Client: The target is a cupin type-2 domain-containing protein from Alteromonadales.

Target sequence: MKNLPINYVLGKKIRLNKLVAALTLTAIVTSTLPVNAADKPTQLTSSIVSQKDAHITHYVGADFYTYYHGDTQLTKGAITGVAVIKPNNEVHPAHQHPDEEYLMILEGSGTWTLNGKSQPAHTGDILFAAPNDVHGIYNNGDVPLKFVVVRYQAK

Starting minibinder: GRDRDRDEDEEERKMRKKLKRVLENLKEELEELIKKFRKNPDEKTKREGKRLMRDMQLIADALDDDDSNETAEDIMKKLKKYGILD

Folding the sequences together gives this model.
């Protein structure tokens, strides 16, 4: 039960790592930040965050506004934020992770992809991705696509 | 220990089963997209086809077995045949 590296010596462990690496190349913007690195996770407390105080991360074709990133009483690795995707862009290819994730369209339109099935996305729509669902969102419109992101894992 | 190894094997099995289902869904989507493109070629459909094929290739690469690779190769050949890929 000792802590083995994610790269296990056994062949089947190596295959699992290959799957994770191939599908998580471009994580949602904040999951690659140092806050989730090897250090103790930030413990979130009750608060209100205005958009002007959110942390902005700029990516090619998209901006991400992080309102919260840290552990809560019931969850770990929680992220709450807003993504803004330029026309004909996406944050990353469709991907998967062990987090549960909700996405809600605030402005604009696009195309959902969920487990290999595509569906038009409209303002007010919500996508729920269960753990390891392959999911994505693409802006195939002419205006910025803005959506809320809420994701977390159970403790 | 042994309980963690057994759980990880089961998790890998479930993951592979899920990814194979995703690959089949992508195949169906791309086959319908090809029919749509043949009826009404347009740039938005072409871009969608390229994007879905990229996703299919990523899934096939992750699965890394002969059946999955062959499935992705067959769809890629169809996309090239009908002018969606160069």
């Amino acid at each position: 039960m000792k802590n083995l590296p994610i790269n296990y010596v056994l062949g089947k462990k190596i295959r699992l790592n290959k799957l994770v690496a191939a599908l998580t190349l471009t994580a949602i913007v904040t999951s690659t930040l140092p806050v989730n690195a090897a250090d103790k996770p930030t413990q979130l407390t009750s608060s209100i965050v205005s958009q002007k105080d959110a942390h902005i991360t700029h990516y090619v074709g998209a901006d991400f506004y992080t309102y919260y990133h840290g552990d809560t009483q019931l969850t770990k690795g929680a992220i709450t934020g807003v993504a803004v995707i330029k026309p004909n862009n996406e944050v990353h290819p469709a991907h998967q992770h062990p987090d549960e994730e909700y996405l809600m369209i605030l402005e604009g339109s696009g195309t959902w992809t969920l487990n290999g099935k595509s569906q038009p996305a409209h303002t007010g729509d919500i996508l729920f991705a269960a753990p390891n669902d392959v999911h994505g969102i693409y802006n195939n419109g002419d205006v910025p696509l803005k959506f809320v992101v809420v994701r977390y894992q159970a403790k | 220990g042994r309980d963690r190894d057994r759980d990880e094997d089961e998790e890998e099995r479930k993951m592979r089963k899920k990814l194979k289902r995703v690959l089949e869904n992508l195949k169906e989507e791309l086959e319908e997209l090809i029919k749509k493109f043949r009826k009404n070629p347009d740039e938005k459909t072409k871009r969608e086809g390229k994007r879905l094929m990229r996703d299919m290739q990523l899934i096939a690469d992750a699965l890394d077995d002969d059946d999955s690779n062959e499935t992705a190769e067959d769809i890629m050949k169809k996309l090239k045949k009908y002018g969606i890929l160069d």

Consultant: Every structure and binding outcome here comes from prediction rather than measurement.

Client: Binder D55, in helix 2, grazes target P93 and A94. Is D55S predicted to be harmful or helpful?

Consultant: Very harmful, apparently. The variant has no reliable docked position. Such light contacts hardly explain that, but aspartate's charge may help organize nearby binder arginines.

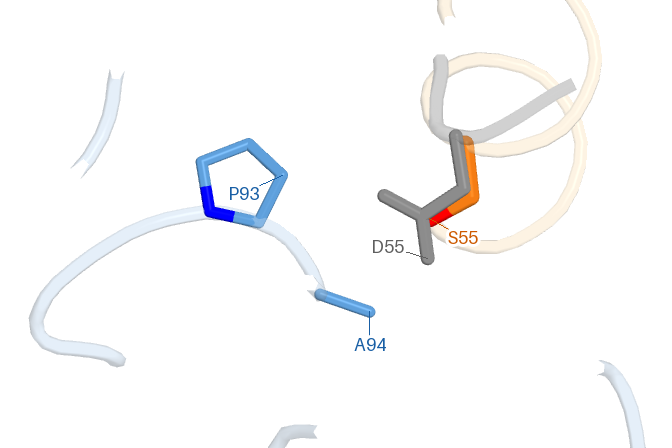
D55S near target P93 and A94, with the old side chain gray, the new orange and target residues blue. In every panel, a dashed line is a polar contact in that particular model; the discussion ignores those that don't recur across predictions.

Client: Binder D5 brushes target K13, and binder R51 rests against target Y138. Choose a predicted label for D5W/R51W: beneficial, detrimental or neutral.

Consultant: Strongly detrimental. No convincing complex emerges. Two bulky rings replace charged side chains, and either could be responsible.

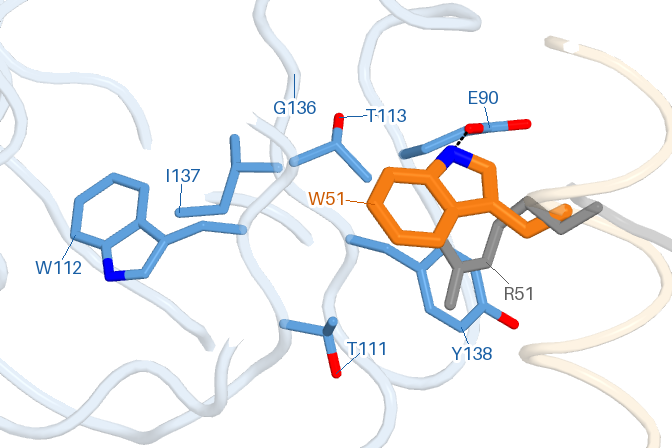
R51W with target residues including E90, T113 and Y138.

Client: In helix 1, binder L26 lies against target G116. Does L26M make modelled binding tighter, looser or the same?

Consultant: Tighter. M26 keeps that contact, and binder K44 now meets target N140. Flexible methionine may settle better against the backbone that glycine exposes. This becomes the parent sequence.

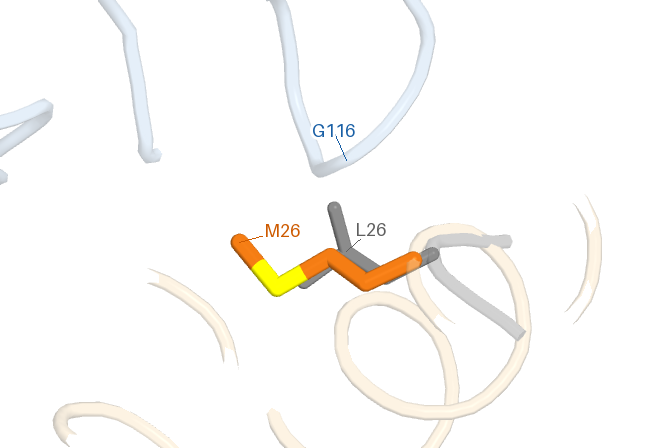
L26M beside target G116.

Client: Binder N25 hydrogen-bonds to the backbone of target N115 and touches G116 and K117. How does N25E affect predicted binding?

Consultant: Very negatively. Its placement becomes uncertain. Glutamate is longer and lacks asparagine's hydrogen-bond donor, so it probably cannot keep that backbone bond.

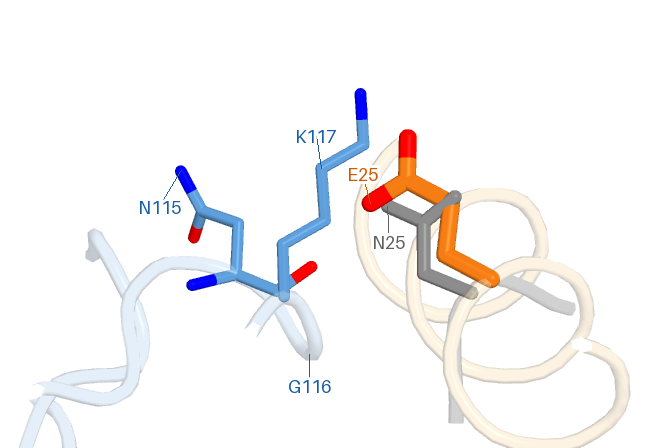
N25E laid onto the earlier pose, with target N115, G116 and K117.

Client: Binder M15 contacts target N132, while binder T71, in helix 3, has no stable contact. Does M15D/T71I improve expected binding, or is it a liability?

Consultant: It improves binding, and both substitutions enter the parent sequence. The binder shifts, D15 only skims target N132, and binder K18 hydrogen-bonds to the backbone of target P131. I71 makes no lasting contact. Neither substitution can be credited alone.

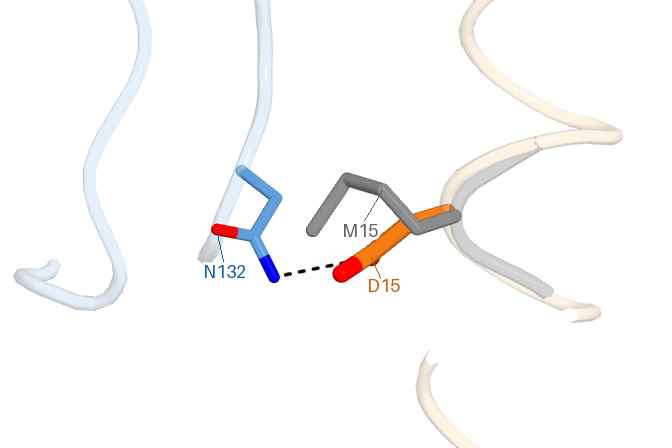
M15D near target N132, with the old binder laid onto the new pose.

Client: Binder D15 now just skims target N132. True or false: D15K strengthens predicted binding.

Consultant: False; it is essentially unchanged, so D15 stays. The binder repositions and K15 leans on target N132. Charge seems to matter little here.

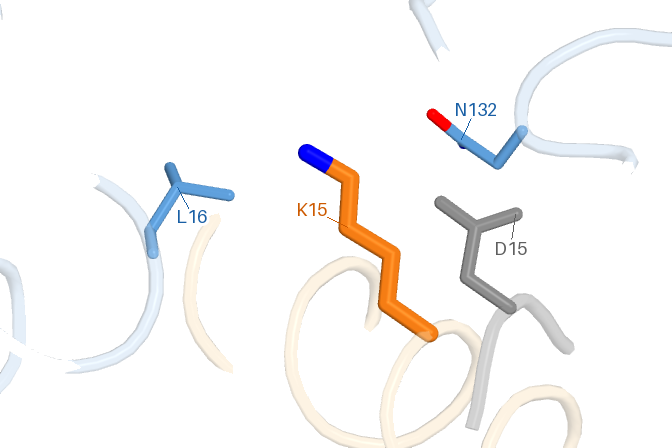
D15K with target L16 and N132.

Client: Binder M26 sits against target G116. Is M26E harmful or helpful in the prediction?

Consultant: Harmful, apparently. E26 still reaches target G116, but the binder moves. Covering backbone probably suits a nonpolar side chain better than a charge that prefers water.

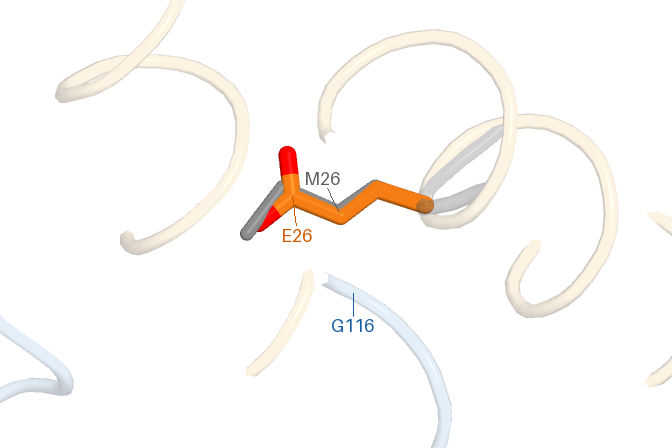
M26E beside target G116, with the old binder laid onto the new pose.

Client: Binder E29 lies along target K117. Would you expect E29W to be beneficial, detrimental or neutral?

Consultant: Markedly detrimental. W29 rests on target S118 instead, in an altered pose. The ring may be too bulky for this polar edge.

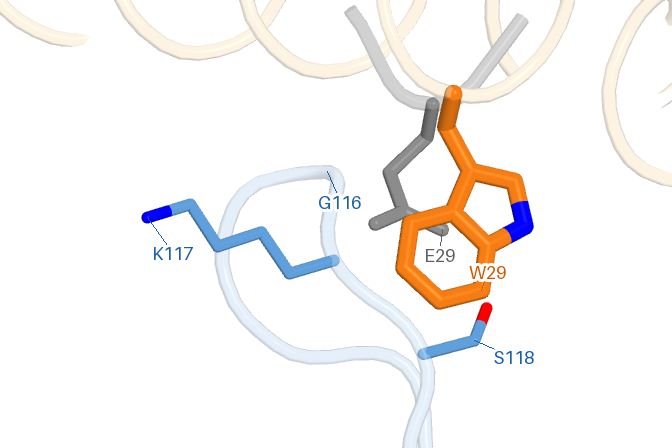
E29W with target G116, K117 and S118.

Client: And E29N, replacing that same neighbor of target K117: tighter, looser or the same predicted binding?

Consultant: Tighter, making this the parent sequence. N29 hydrogen-bonds to target S118 and the backbone of G116. As the binder adjusts, its K18 settles against target D133 and releases P131, while its K44 leaves target N140. The short amide's new bonds plausibly outweigh those losses.

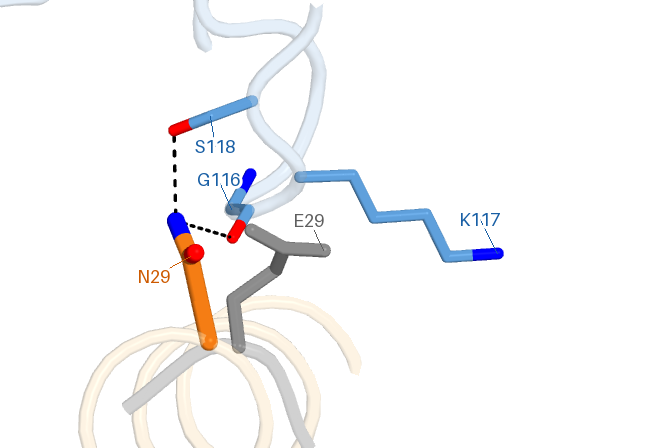
E29N with target G116, K117 and S118.

Client: Binder L52 lightly touches target T113 and S118. How is modelled binding affected by L52F?

Consultant: Negatively, by a wide margin. F52 holds no consistent target contact, and the docking changes. The larger ring may disturb how the binder's helices pack together.

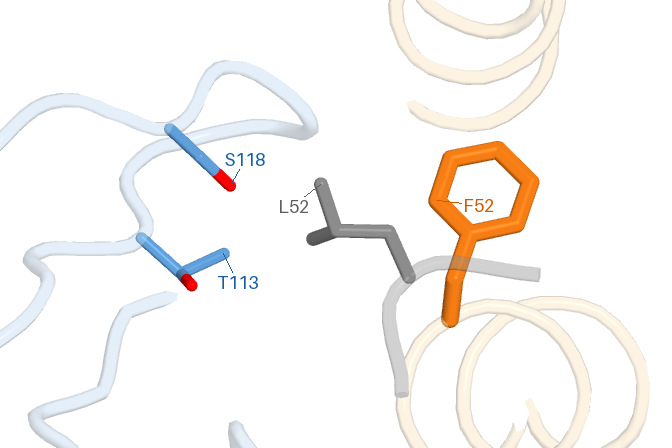
L52F near target T113 and S118.

Client: Binder D55 still grazes target P93 and A94. Is D55N a predicted improvement or a liability?

Consultant: A liability. N55 grazes the same pair. Binder R51 gains a salt bridge to target E90, but binder R54 leaves target P93. Since asparagine nearly matches aspartate's shape, the charge probably matters.

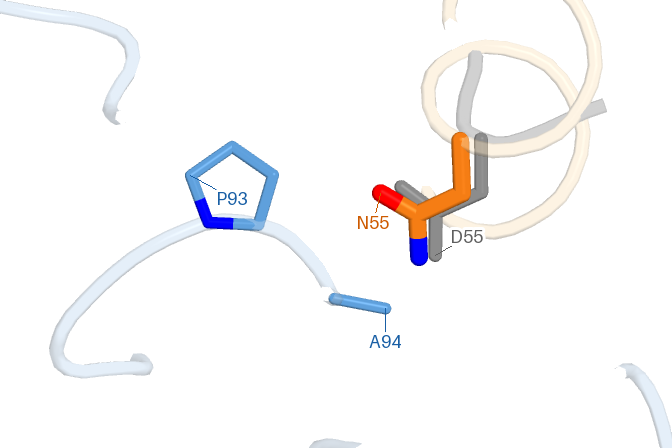
D55N near target P93 and A94.

Client: Binder E8 has no persistent contact in the parent sequence, and D55 brushes target P93 and A94. True or false: E8A/D55Q strengthens computed binding.

Consultant: False; it weakens. A8 remains uninvolved, while Q55 presses on target A94 and hydrogen-bonds to its backbone. Binder K44 bonds to target N140's backbone, and binder R51 pairs with target E90. However, binder R54 loses target E90 and P93, and binder I59 loses target V134. E8A clouds the attribution, but every variant removing D55's charge fares worse.

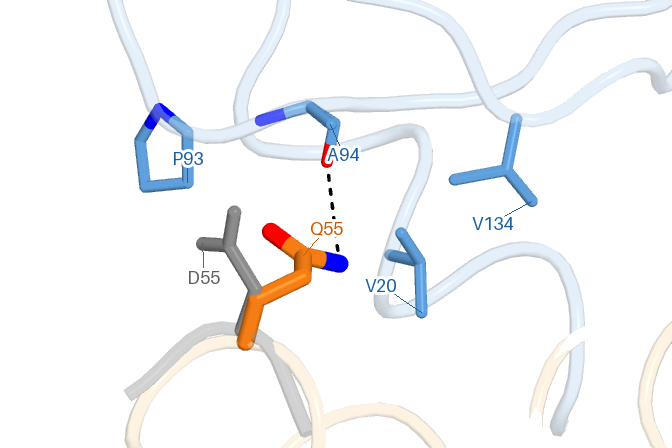
D55Q with target V20, P93, A94 and V134.

Client: Binder R16 has no regular target partner, while binder K18 touches target N132 and forms a salt bridge with D133. Is R16E/K18G predicted to harm or help?

Consultant: Harm, apparently. Neither new residue engages the target, though binder R47 hydrogen-bonds to target N88 in a shifted pose. The lost salt bridge and glycine's tendency to loosen helices are plausible causes, but R16E may contribute.

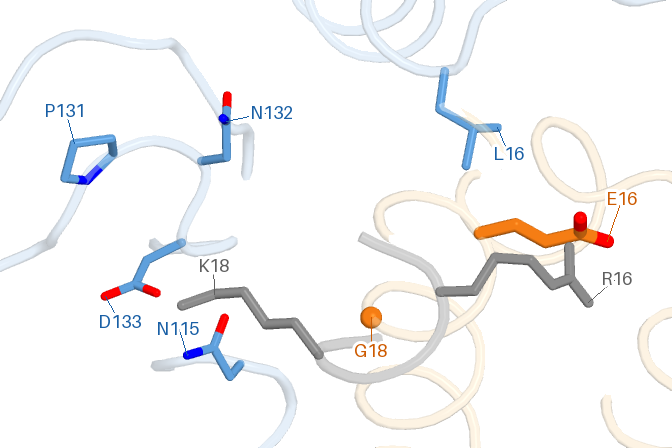
R16E/K18G with target residues including P131, N132 and D133.

Client: Binder N25 bonds to target N115's backbone and touches G116 and K117. Which predicted label fits N25Y: beneficial, detrimental or neutral?

Consultant: Severely detrimental. Y25 still contacts target G116 and K117, but the N115 bond disappears and the binder moves. Binder K44 gains a bond to target N140's backbone, which seemingly cannot compensate.

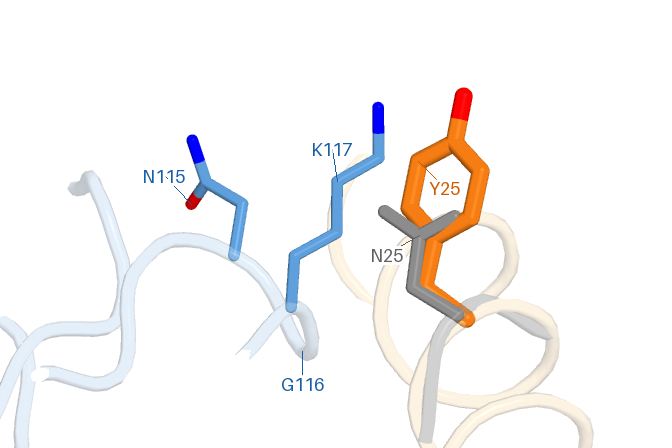
N25Y with target N115, G116 and K117.

Client: Binder E11 has no steady contact, and binder L19 just reaches target Q96 and V134. With E11Y/L19I, is modelled binding tighter, looser or the same?

Consultant: Looser. Y11 finds no partner, and I19 keeps the same faint contacts. The pose changes, costing binder K18 its packing against target D133 and binder I59 its contact with target V134. Isoleucine's branching might disturb the fit, but the substitutions cannot be separated.

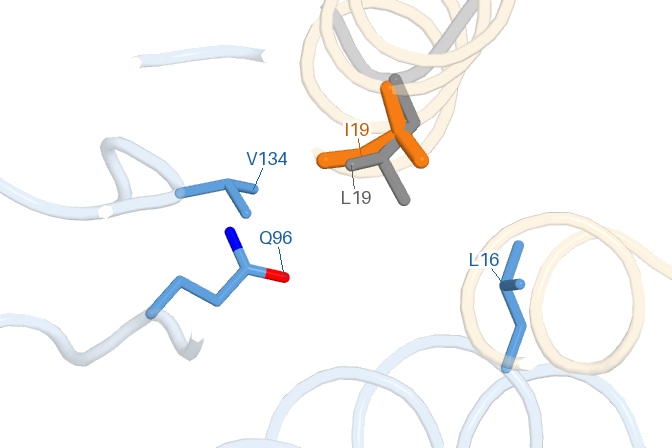
L19I with target L16, Q96 and V134.

Client: What does N25L do to predicted binding, given binder N25's bond to target N115 and contacts with G116 and K117?

Consultant: It weakens it. L25 keeps the packing on target G116 and K117 but cannot make the hydrogen bond. Leucine is close to asparagine in size, so together with the glutamate and tyrosine variants, this suggests the amide itself matters.

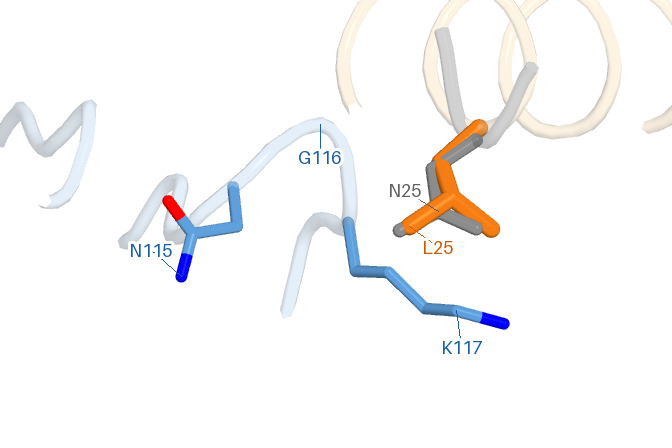
N25L with target N115, G116 and K117.

Client: Which design comes out best overall?

Consultant: The one carrying M15D/L26M/E29N/T71I. Its predicted binding is far better than the starting design's, with a confidently modelled interface.

Final sequence: GRDRDRDEDEEERKDRKKLKRVLENMKENLEELIKKFRKNPDEKTKREGKRLMRDMQLIADALDDDDSNEIAEDIMKKLKKYGILD

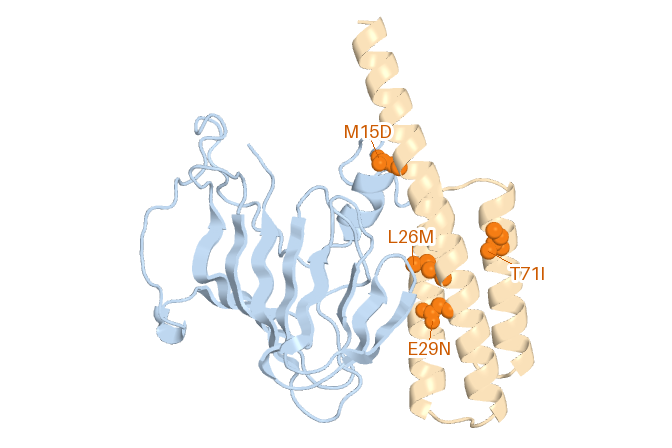
The final complex, with the target pale blue, the binder pale orange and side chains that differ from the start as orange spheres.

Client: What does this target want from a binder?

Consultant: The predictions favor short amides along the target stretch from N115 to S118. Binder N25 and N29 supply hydrogen bonds there, with flexible, nonpolar M26 covering target G116. Two salt bridges accompany them: binder K18 to target D133, and binder R54 to target E90.

Binder V22 and I59 provide nonpolar contact with target V134, binder L58 meets target P93, and binder R51 rests on target Y138. None of those is varied alone, so their ideal side chains remain uncertain. Binder position 15 accepts either charge, whereas 55 appears to need aspartate despite its light contact.

The predictions argue against replacing binder N25, placing glutamate at 26, neutralizing 55, or putting large aromatic rings at 29 or 52.